# Reading the interface of a thioredoxin minibinder

The surface this binder covers on bacterial thioredoxin runs from a helix into a loop with exposed phenylalanine and leucine side chains, beside a strand bearing charged residues. The 90-residue minibinder meets it with two helices.

Target sequence: MEKISLADLDQKLLSSTFVILDFSSPGCAPCQKIAQGLPALLAELHPAAITAYEVDITREALIASRFFVLGVPTLILFKEGLEIGRFNSLPKTDTIKRLLS

Starting binder: NEMLRELKEAMKDYFEWAIKTVDTPEELADRFFKQFNSFAENDPDVPEDDAKRIKKKFKKVFKKAKGKKVSEIKEDLFEAIDEVFDELLQ

The predicted pose of the binder on its target:
């Protein structure tokens, strides 16, 4: 999963109709489970163009502050650059599908 | 109250950035409340009463800011952060 920096944030939020930011930190076991499960979740969402990026909050504190991300794991789903959902664990496919519709 | 201290710092970082992205206090308020509401409504660790007190404080700040430039309210924003978090962290 591609990691992003503050310099790339605005461009990457518009890189697809839907974007997921996966906020993590080194050594976070729940974060690793999300990263392992996210590819399968994205494959099940096949009609939507969804791109996922990883944000390491220990390196990108200003990205975390921009969205008030105070802890990890946090997933944020964006539509056309606007936040439409936020999760503290890997959501079920149906939960995401409802937000995309 | 470690979450509240983290939120205080996040709000300072947010406004340092956000004041550069808008021309008017009205635009700044729209951006802030949209982002803060999304955070507060979806973060299970945020006490509802604390979020309400923060929003109430900033509604007053932005009401007084009508007709001013964003540059003229920067100090008011940071003072409001300090004041509301002093109350919350007592």
């Amino acid at each position: 999963m591609e990691k992003i920096s503050l310099a790339d944030l605005d461009q990457k939020l518009l890189s697809s109709t839907f974007v997921i930011l996966d906020f993590s930190s080194p050594g976070c076991a729940p974060c690793q489970k999300i990263a392992q499960g996210l590819p399968a979740l994205l494959a099940e969402l096949h009609p939507a163009a969804i791109t996922a990026y990883e944000v390491d909050i220990t390196r990108e504190a200003l990205i975390a502050s921009r969205f008030f991300v105070l802890g990890v794991p946090t997933l944020i789903l964006f539509k056309e650059g606007l936040e439409i959902g936020r999760f503290n664990s890997l959501p079920k496919t149906d939960t995401i599908k409802r937000l995309l519709s | 109250n470690e979450m509240l201290r983290e939120l205080k710092e996040a709000m300072k970082d947010y406004f340092e950035w956000a004041i550069k992205t808008v021309d008017t206090p009205e635009e700044l308020a729209d951006r802030f409340f949209k982002q803060f509401n999304s955070f507060a409504e979806n973060d299970p660790d945020v006490p509802e009463d604390d979020a309400k007190r923060i929003k109430k404080k900033f509604k007053k700040v932005f009401k007084k800011a009508k007709g001013k430039k964003v540059s003229e309210i920067k100090e008011d924003l940071f003072e409001a952060i300090d004041e509301v978090f002093d109350e919350l962290l007592q």

All structures and binding effects here are computed rather than measured, and may be mistaken. Each round mutates the incumbent, the best design so far. Binder residues discussed are numbered below 50, target residues above.

## Round 1

Q: Binder Tyr14 and Trp17 (helix 1) touch target Arg66, while Tyr14 and Phe36 (helix 2) touch Phe68. What does p.Tyr14Trp/p.Trp17Asp/p.Phe36Tyr do?

A: It is predicted to bind far worse. Trp14 adds a hydrogen bond to Arg66's backbone and Tyr36 retains Phe68, but Asp17 leaves Arg66, and binder Ala10 loses its contacts. Lost aromatic cover or crowding at position 14 may be responsible.

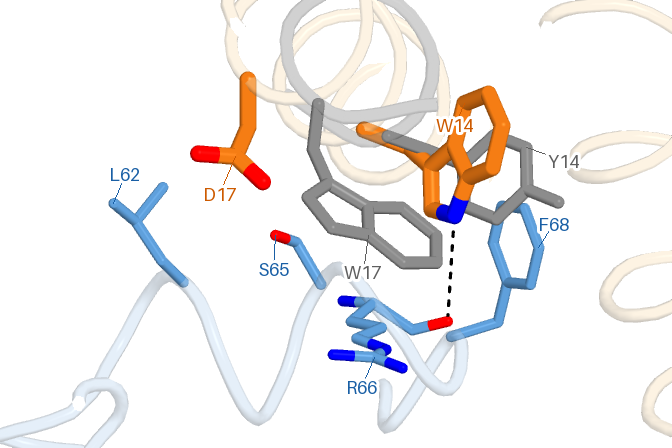
Mutations p.Tyr14Trp/p.Trp17Asp, old side chains gray and new ones orange, with target Leu62, Ser65, Arg66 and Phe68 in blue. Only one of the repeated predictions is pictured each time, with dashes for its possible hydrogen bonds; the description keeps to bonds found in a majority of the models.

## Round 2

Q: In helix 1, Leu7 rests against target Leu70, and Tyr14 against Arg66 and Phe68. How does p.Leu7Val/p.Tyr14Ala fare?

A: It is expected to reduce affinity sharply. No reliable binding arrangement emerges, plausibly because the smaller side chains leave the hydrophobic loop uncovered.

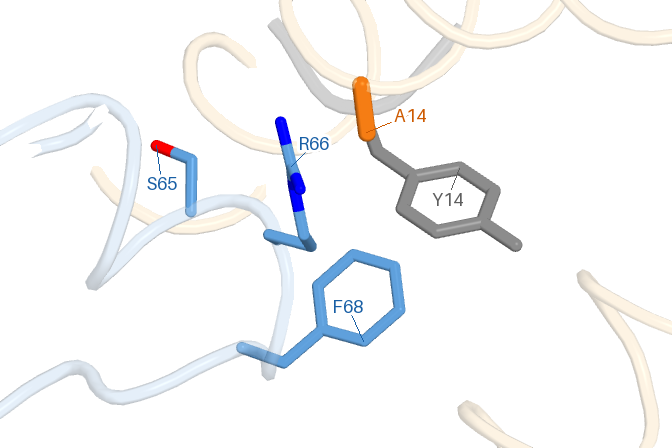
Mutation p.Tyr14Ala, overlaid on the earlier pose, with target Ser65, Arg66 and Phe68.

## Round 3

Q: Along helix 1, Glu6 grazes target Leu70, Asp13 touches Leu62 and hydrogen-bonds to Ser65, and Tyr14 meets Arg66 and Phe68. What follows from p.Glu6Lys/p.Asp13Asn/p.Tyr14Phe?

A: The modelled interface improves, making this the incumbent. The contacts are unchanged and do not explain why. Perhaps burial is easier without the aspartate's charge or the tyrosine's hydroxyl.

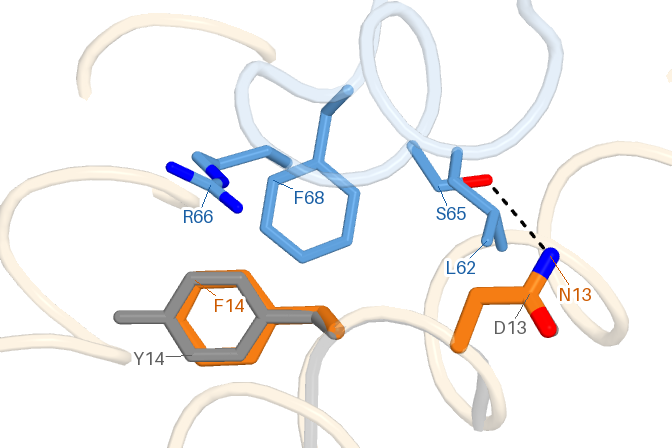
Mutations p.Asp13Asn/p.Tyr14Phe beside target Leu62, Ser65, Arg66 and Phe68.

## Round 4

Q: Phe14 lies against target Arg66 and Phe68, and Ser38 (helix 2) hydrogen-bonds to Glu83. What about p.Phe14Met/p.Ser38Asp?

A: The variant is far inferior by the score and cannot be placed reliably. Methionine lacks the flat ring, and aspartate may repel Glu83.

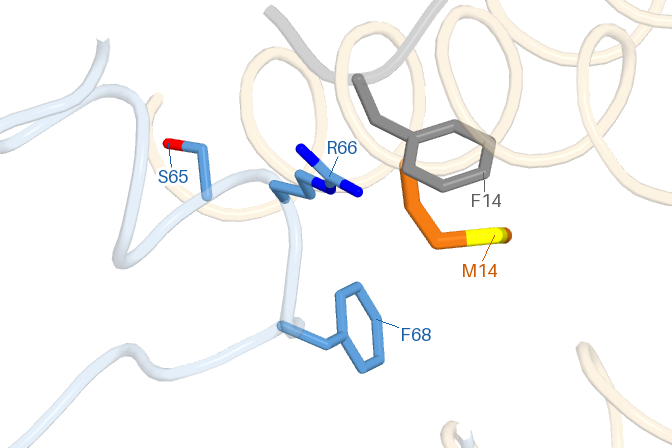
Mutation p.Phe14Met near target Ser65, Arg66 and Phe68.

## Round 5

Q: On helix 2, Gln35 touches target Phe67 and Phe68 and hydrogen-bonds to Glu83, while Asn42 meets Arg86. How does p.Gln35Ile/p.Asn42Trp compare?

A: The modelled interface deteriorates greatly. Ile35 keeps both phenylalanines but loses the hydrogen bond, and Trp42 adds Phe87. Extra hydrophobic bulk seems ill suited to this polar edge.

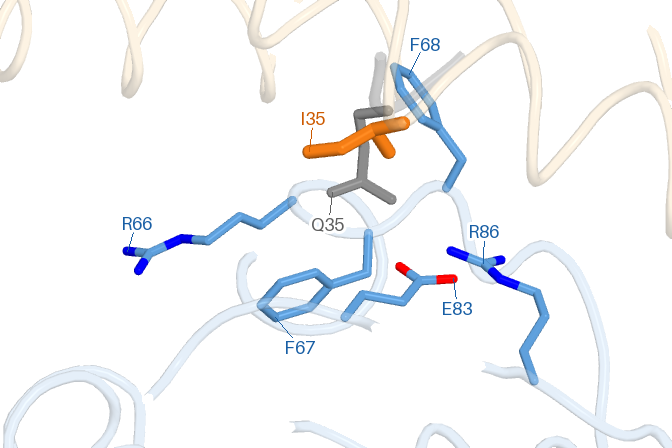
Mutation p.Gln35Ile with target Phe67, Phe68 and Glu83.

## Round 6

Q: Leu7 contacts target Leu70, Phe14 contacts Arg66 and Phe68, and Phe39 (helix 2) spans Phe68 and Leu70. What does p.Leu7Glu/p.Phe14Trp/p.Phe39Leu bring?

A: Much worse binding is predicted, with no dependable docking. A charge beside Leu70 could be costly, as could reshaping the packing around Phe68.

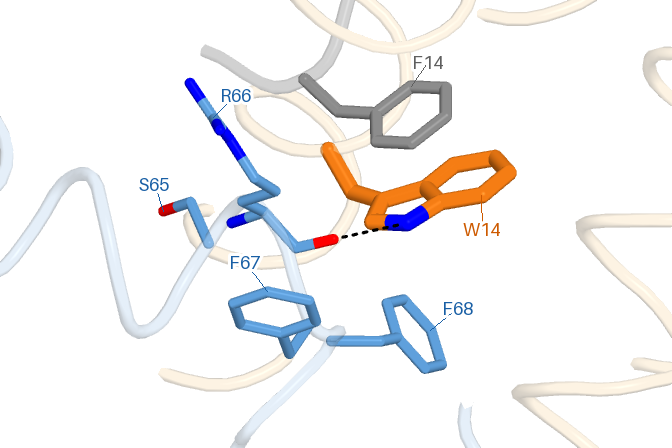
Mutation p.Phe14Trp beside target Ser65, Arg66, Phe67 and Phe68.

## Round 7

Q: Lys6 skims target Leu70, Ser38 hydrogen-bonds to Glu83, and Phe39 covers Phe68 and Leu70. What happens with p.Lys6Glu/p.Ser38Asp/p.Phe39Leu?

A: These mutations are expected to reduce affinity greatly, and the binder's position becomes uncertain. Repulsion between Asp38 and target Glu83 is again plausible, though Leu39 also recurs in a losing variant.

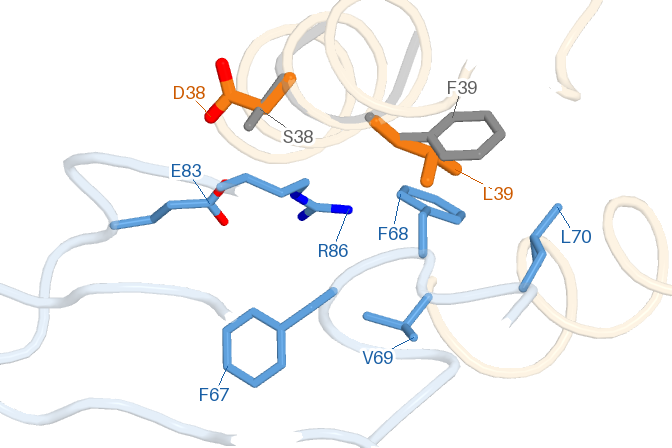
Mutations p.Ser38Asp/p.Phe39Leu, overlaid on the earlier pose, with target Phe68, Leu70, Glu83 and Arg86.

## Round 8

Q: In helix 1, Met3 touches target Leu70, and Ala10 touches Ser65 and Phe68. Loop residue Val22 has no lasting target contact. How does p.Met3Leu/p.Ala10Ile/p.Val22Phe fare?

A: It is predicted to bind better and becomes the incumbent. Leu3 keeps Leu70, Ile10 now reaches it too, and Phe22 remains unengaged. Binder Lys6 settles against Leu70, hydrogen-bonding to its backbone, and Leu7 gains Phe68. Isoleucine may fill a gap, though its contribution is not isolated.

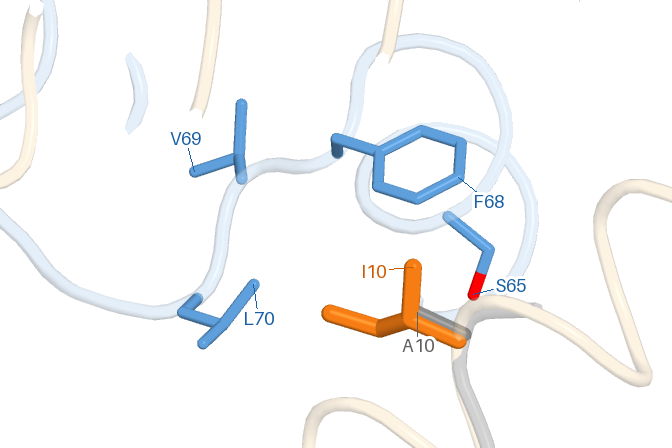
Mutation p.Ala10Ile with target Ser65, Phe68, Val69 and Leu70.

## Round 9

Q: Phe14 meets target Arg66 and Phe68, while Gln35 meets Phe67, Phe68 and Glu83. What does p.Phe14Leu/p.Gln35Pro do?

A: By the score it is far inferior, and no convincing complex forms. Leucine gives up the aromatic face, and proline probably distorts helix 2.

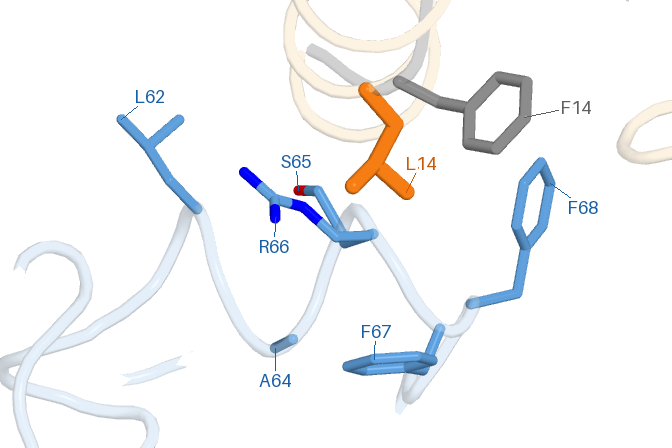
Mutation p.Phe14Leu, overlaid on the earlier pose, near target Ser65, Arg66 and Phe68.

## Round 10

Q: Trp17 lies along target Arg66. Asn42 touches Arg86, and its backbone hydrogen-bonds to Asn88. What follows from p.Trp17Asp/p.Asn42Tyr?

A: The modelled interface deteriorates severely. Asp17 touches Leu62 and forms a salt bridge with Arg66, but binder Arg31 now sits near that same positive charge. Tyr42 moves to Glu83, Ile84 and Gly85, and the contacts recently gained by Lys6 and Leu7 vanish. The salt bridge apparently cannot offset this rearrangement.

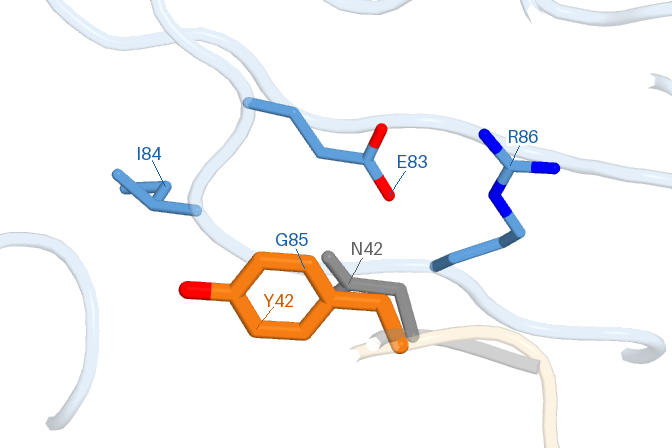
Mutation p.Asn42Tyr, with the old binder overlaid on the new pose, beside target Glu83, Ile84, Gly85 and Arg86.

## Round 11

Q: Asn13 hydrogen-bonds to target Ser65 and Ser38 to Glu83, while Arg31 (helix 2) brushes Arg66 and Phe67. What about p.Asn13Thr/p.Arg31Glu/p.Ser38Thr?

A: It is predicted to bind much worse. Both threonines keep contact but lose the hydrogen bonds, and Glu31 disengages. Binder Lys6, Gln35 and Asn42 lose hydrogen bonds too, suggesting that these polar links need precise geometry.

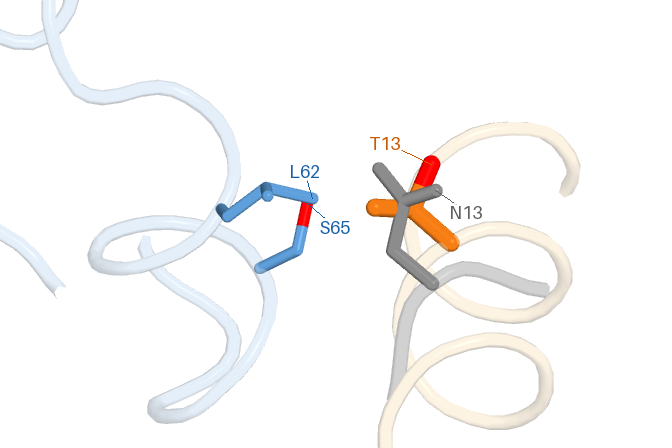
Mutation p.Asn13Thr with target Leu62 and Ser65.

## Round 12

Q: Gln35 touches target Phe67 and Phe68 and hydrogen-bonds to Glu83. Phe39 spans Phe68 and Leu70. How does p.Gln35Asn/p.Phe39Met compare?

A: The pair is expected to enhance affinity and is carried forward. Asn35 retains Phe68 and hydrogen-bonds to Arg66's backbone instead, while Met39 keeps both partners. Binder Lys34 gains a hydrogen bond to Glu83's backbone, and Asn42 reaches Phe87. A shorter amide and a flexible hydrophobic chain may together seat helix 2 better.

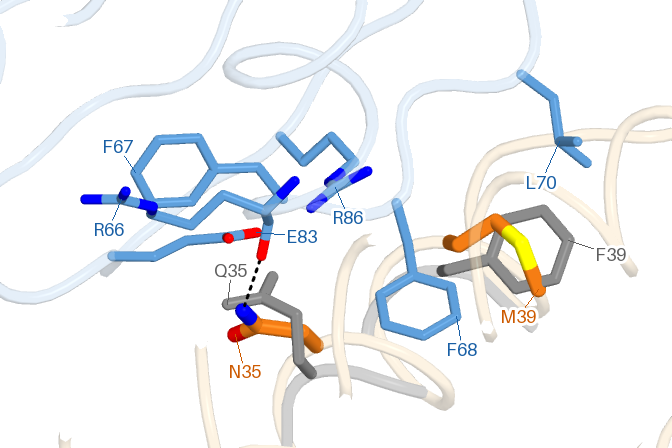
Mutations p.Gln35Asn/p.Phe39Met among target Arg66, Phe68, Leu70 and Glu83.

## Round 13

Q: Phe14, Phe32 (helix 2) and Asn35 surround target Phe68, with Phe14 and Asn35 also engaging Arg66. What does p.Phe14Val/p.Phe32Ile/p.Asn35Ile bring?

A: Predicted binding is far worse, without a trustworthy placement. Removing two rings and a hydrogen-bonding amide probably dismantles the pocket for Phe68.

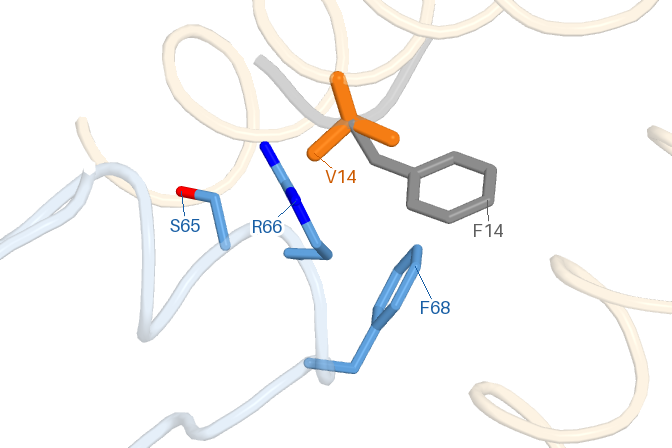
Mutation p.Phe14Val, overlaid on the earlier pose, with target Ser65, Arg66 and Phe68.

## Round 14

Q: Leu3 and Lys6 contact target Leu70, the lysine also bonding to its backbone, and Phe36 touches Phe68. What happens with p.Leu3Tyr/p.Lys6Pro/p.Phe36Leu?

A: Expected affinity is about the same, so the incumbent stays. Tyr3 and Leu36 keep their partners, Pro6 only grazes Leu70, and binder Leu7 loses its contacts while Asn35 gains Phe67. The contacts do not readily explain why these losses cost so little.

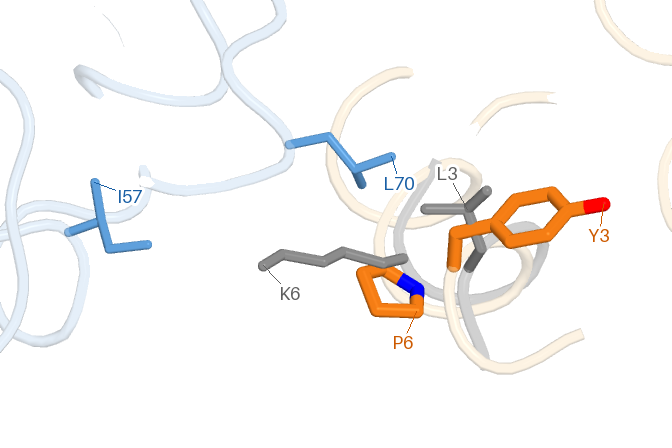
Mutations p.Leu3Tyr/p.Lys6Pro near target Ile57 and Leu70.

## Round 15

Q: Phe32 meets target Phe68. In a binder loop, Asp43 skims Leu70 and Gly71, and Val46 skims Leu70. How does p.Phe32Tyr/p.Asp43Gln/p.Val46Pro fare?

A: It is roughly level by the score and is not kept. Tyr32 retains Phe68, while Gln43 brushes Asn88 and Pro46 brushes Leu70. The ring survives, and the loop probably contributes little.

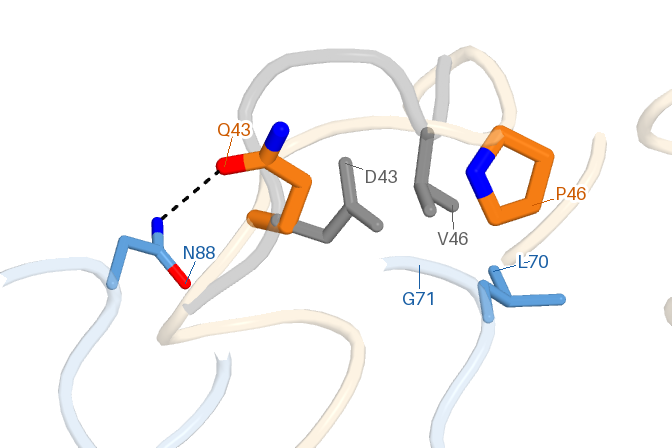
Mutations p.Asp43Gln/p.Val46Pro beside target Leu70, Gly71 and Asn88.

## Round 16

Q: Ile10 touches target Ser65, Phe68 and Leu70, while Phe14 and Asn35 engage Arg66 and Phe68. What does p.Ile10Ala/p.Phe14Tyr/p.Asn35Arg do?

A: It is predicted to bind worse. Tyr14 keeps its partners, and Arg35 retains the bond to Arg66's backbone while adding Phe67. However, Ala10 and Lys6 lose Leu70, and Leu7 loses Phe68. This reverses contacts gained in round 8, hinting that Ile10 supports them.

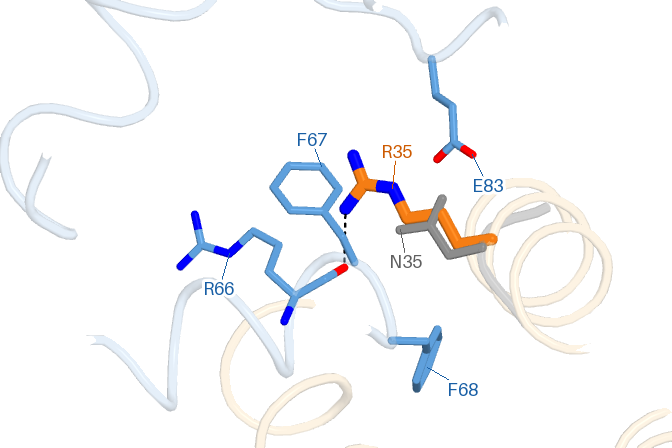
Mutation p.Asn35Arg with target Arg66, Phe67, Phe68 and Glu83.

## What this target wants

The best design comes from round 12 and carries the mutations of rounds 3, 8 and 12. It is predicted to bind far better than the start, through a confidently modelled interface.

Final binder: NELLRKLKEIMKNFFEWAIKTFDTPEELADRFFKNFNSMAENDPDVPEDDAKRIKKKFKKVFKKAKGKKVSEIKEDLFEAIDEVFDELLQ

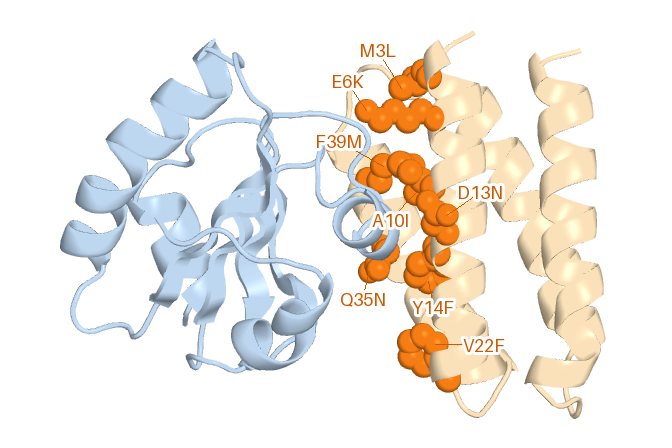
The final complex, target pale blue and binder pale orange, with side chains that differ from the start as orange spheres.

The predictions favor a hydrophobic enclosure for target Phe68 and Leu70. Binder Leu7, Ile10 and Met39 span both, while Met11, Phe14, Phe32 and Phe36 surround Phe68. Position 14 appears to need a single aromatic ring, and Trp17 covers target Arg66.

Around this core, they favor compact polar side chains: Asn13 bonding to target Ser65, Asn35 to Arg66's backbone, and Ser38 to Glu83 and Arg86, with Asn42 against Arg86 and Phe87. Binder positions 3, 6, 36, 43 and 46 look more forgiving.

Because mutations always come in groups, individual blame is tentative. Still, the predictions favor avoiding aliphatic residues or tryptophan at binder position 14, acidic residues at 7, 17 or 38, isoleucine or proline at 35, and large aromatics at 42.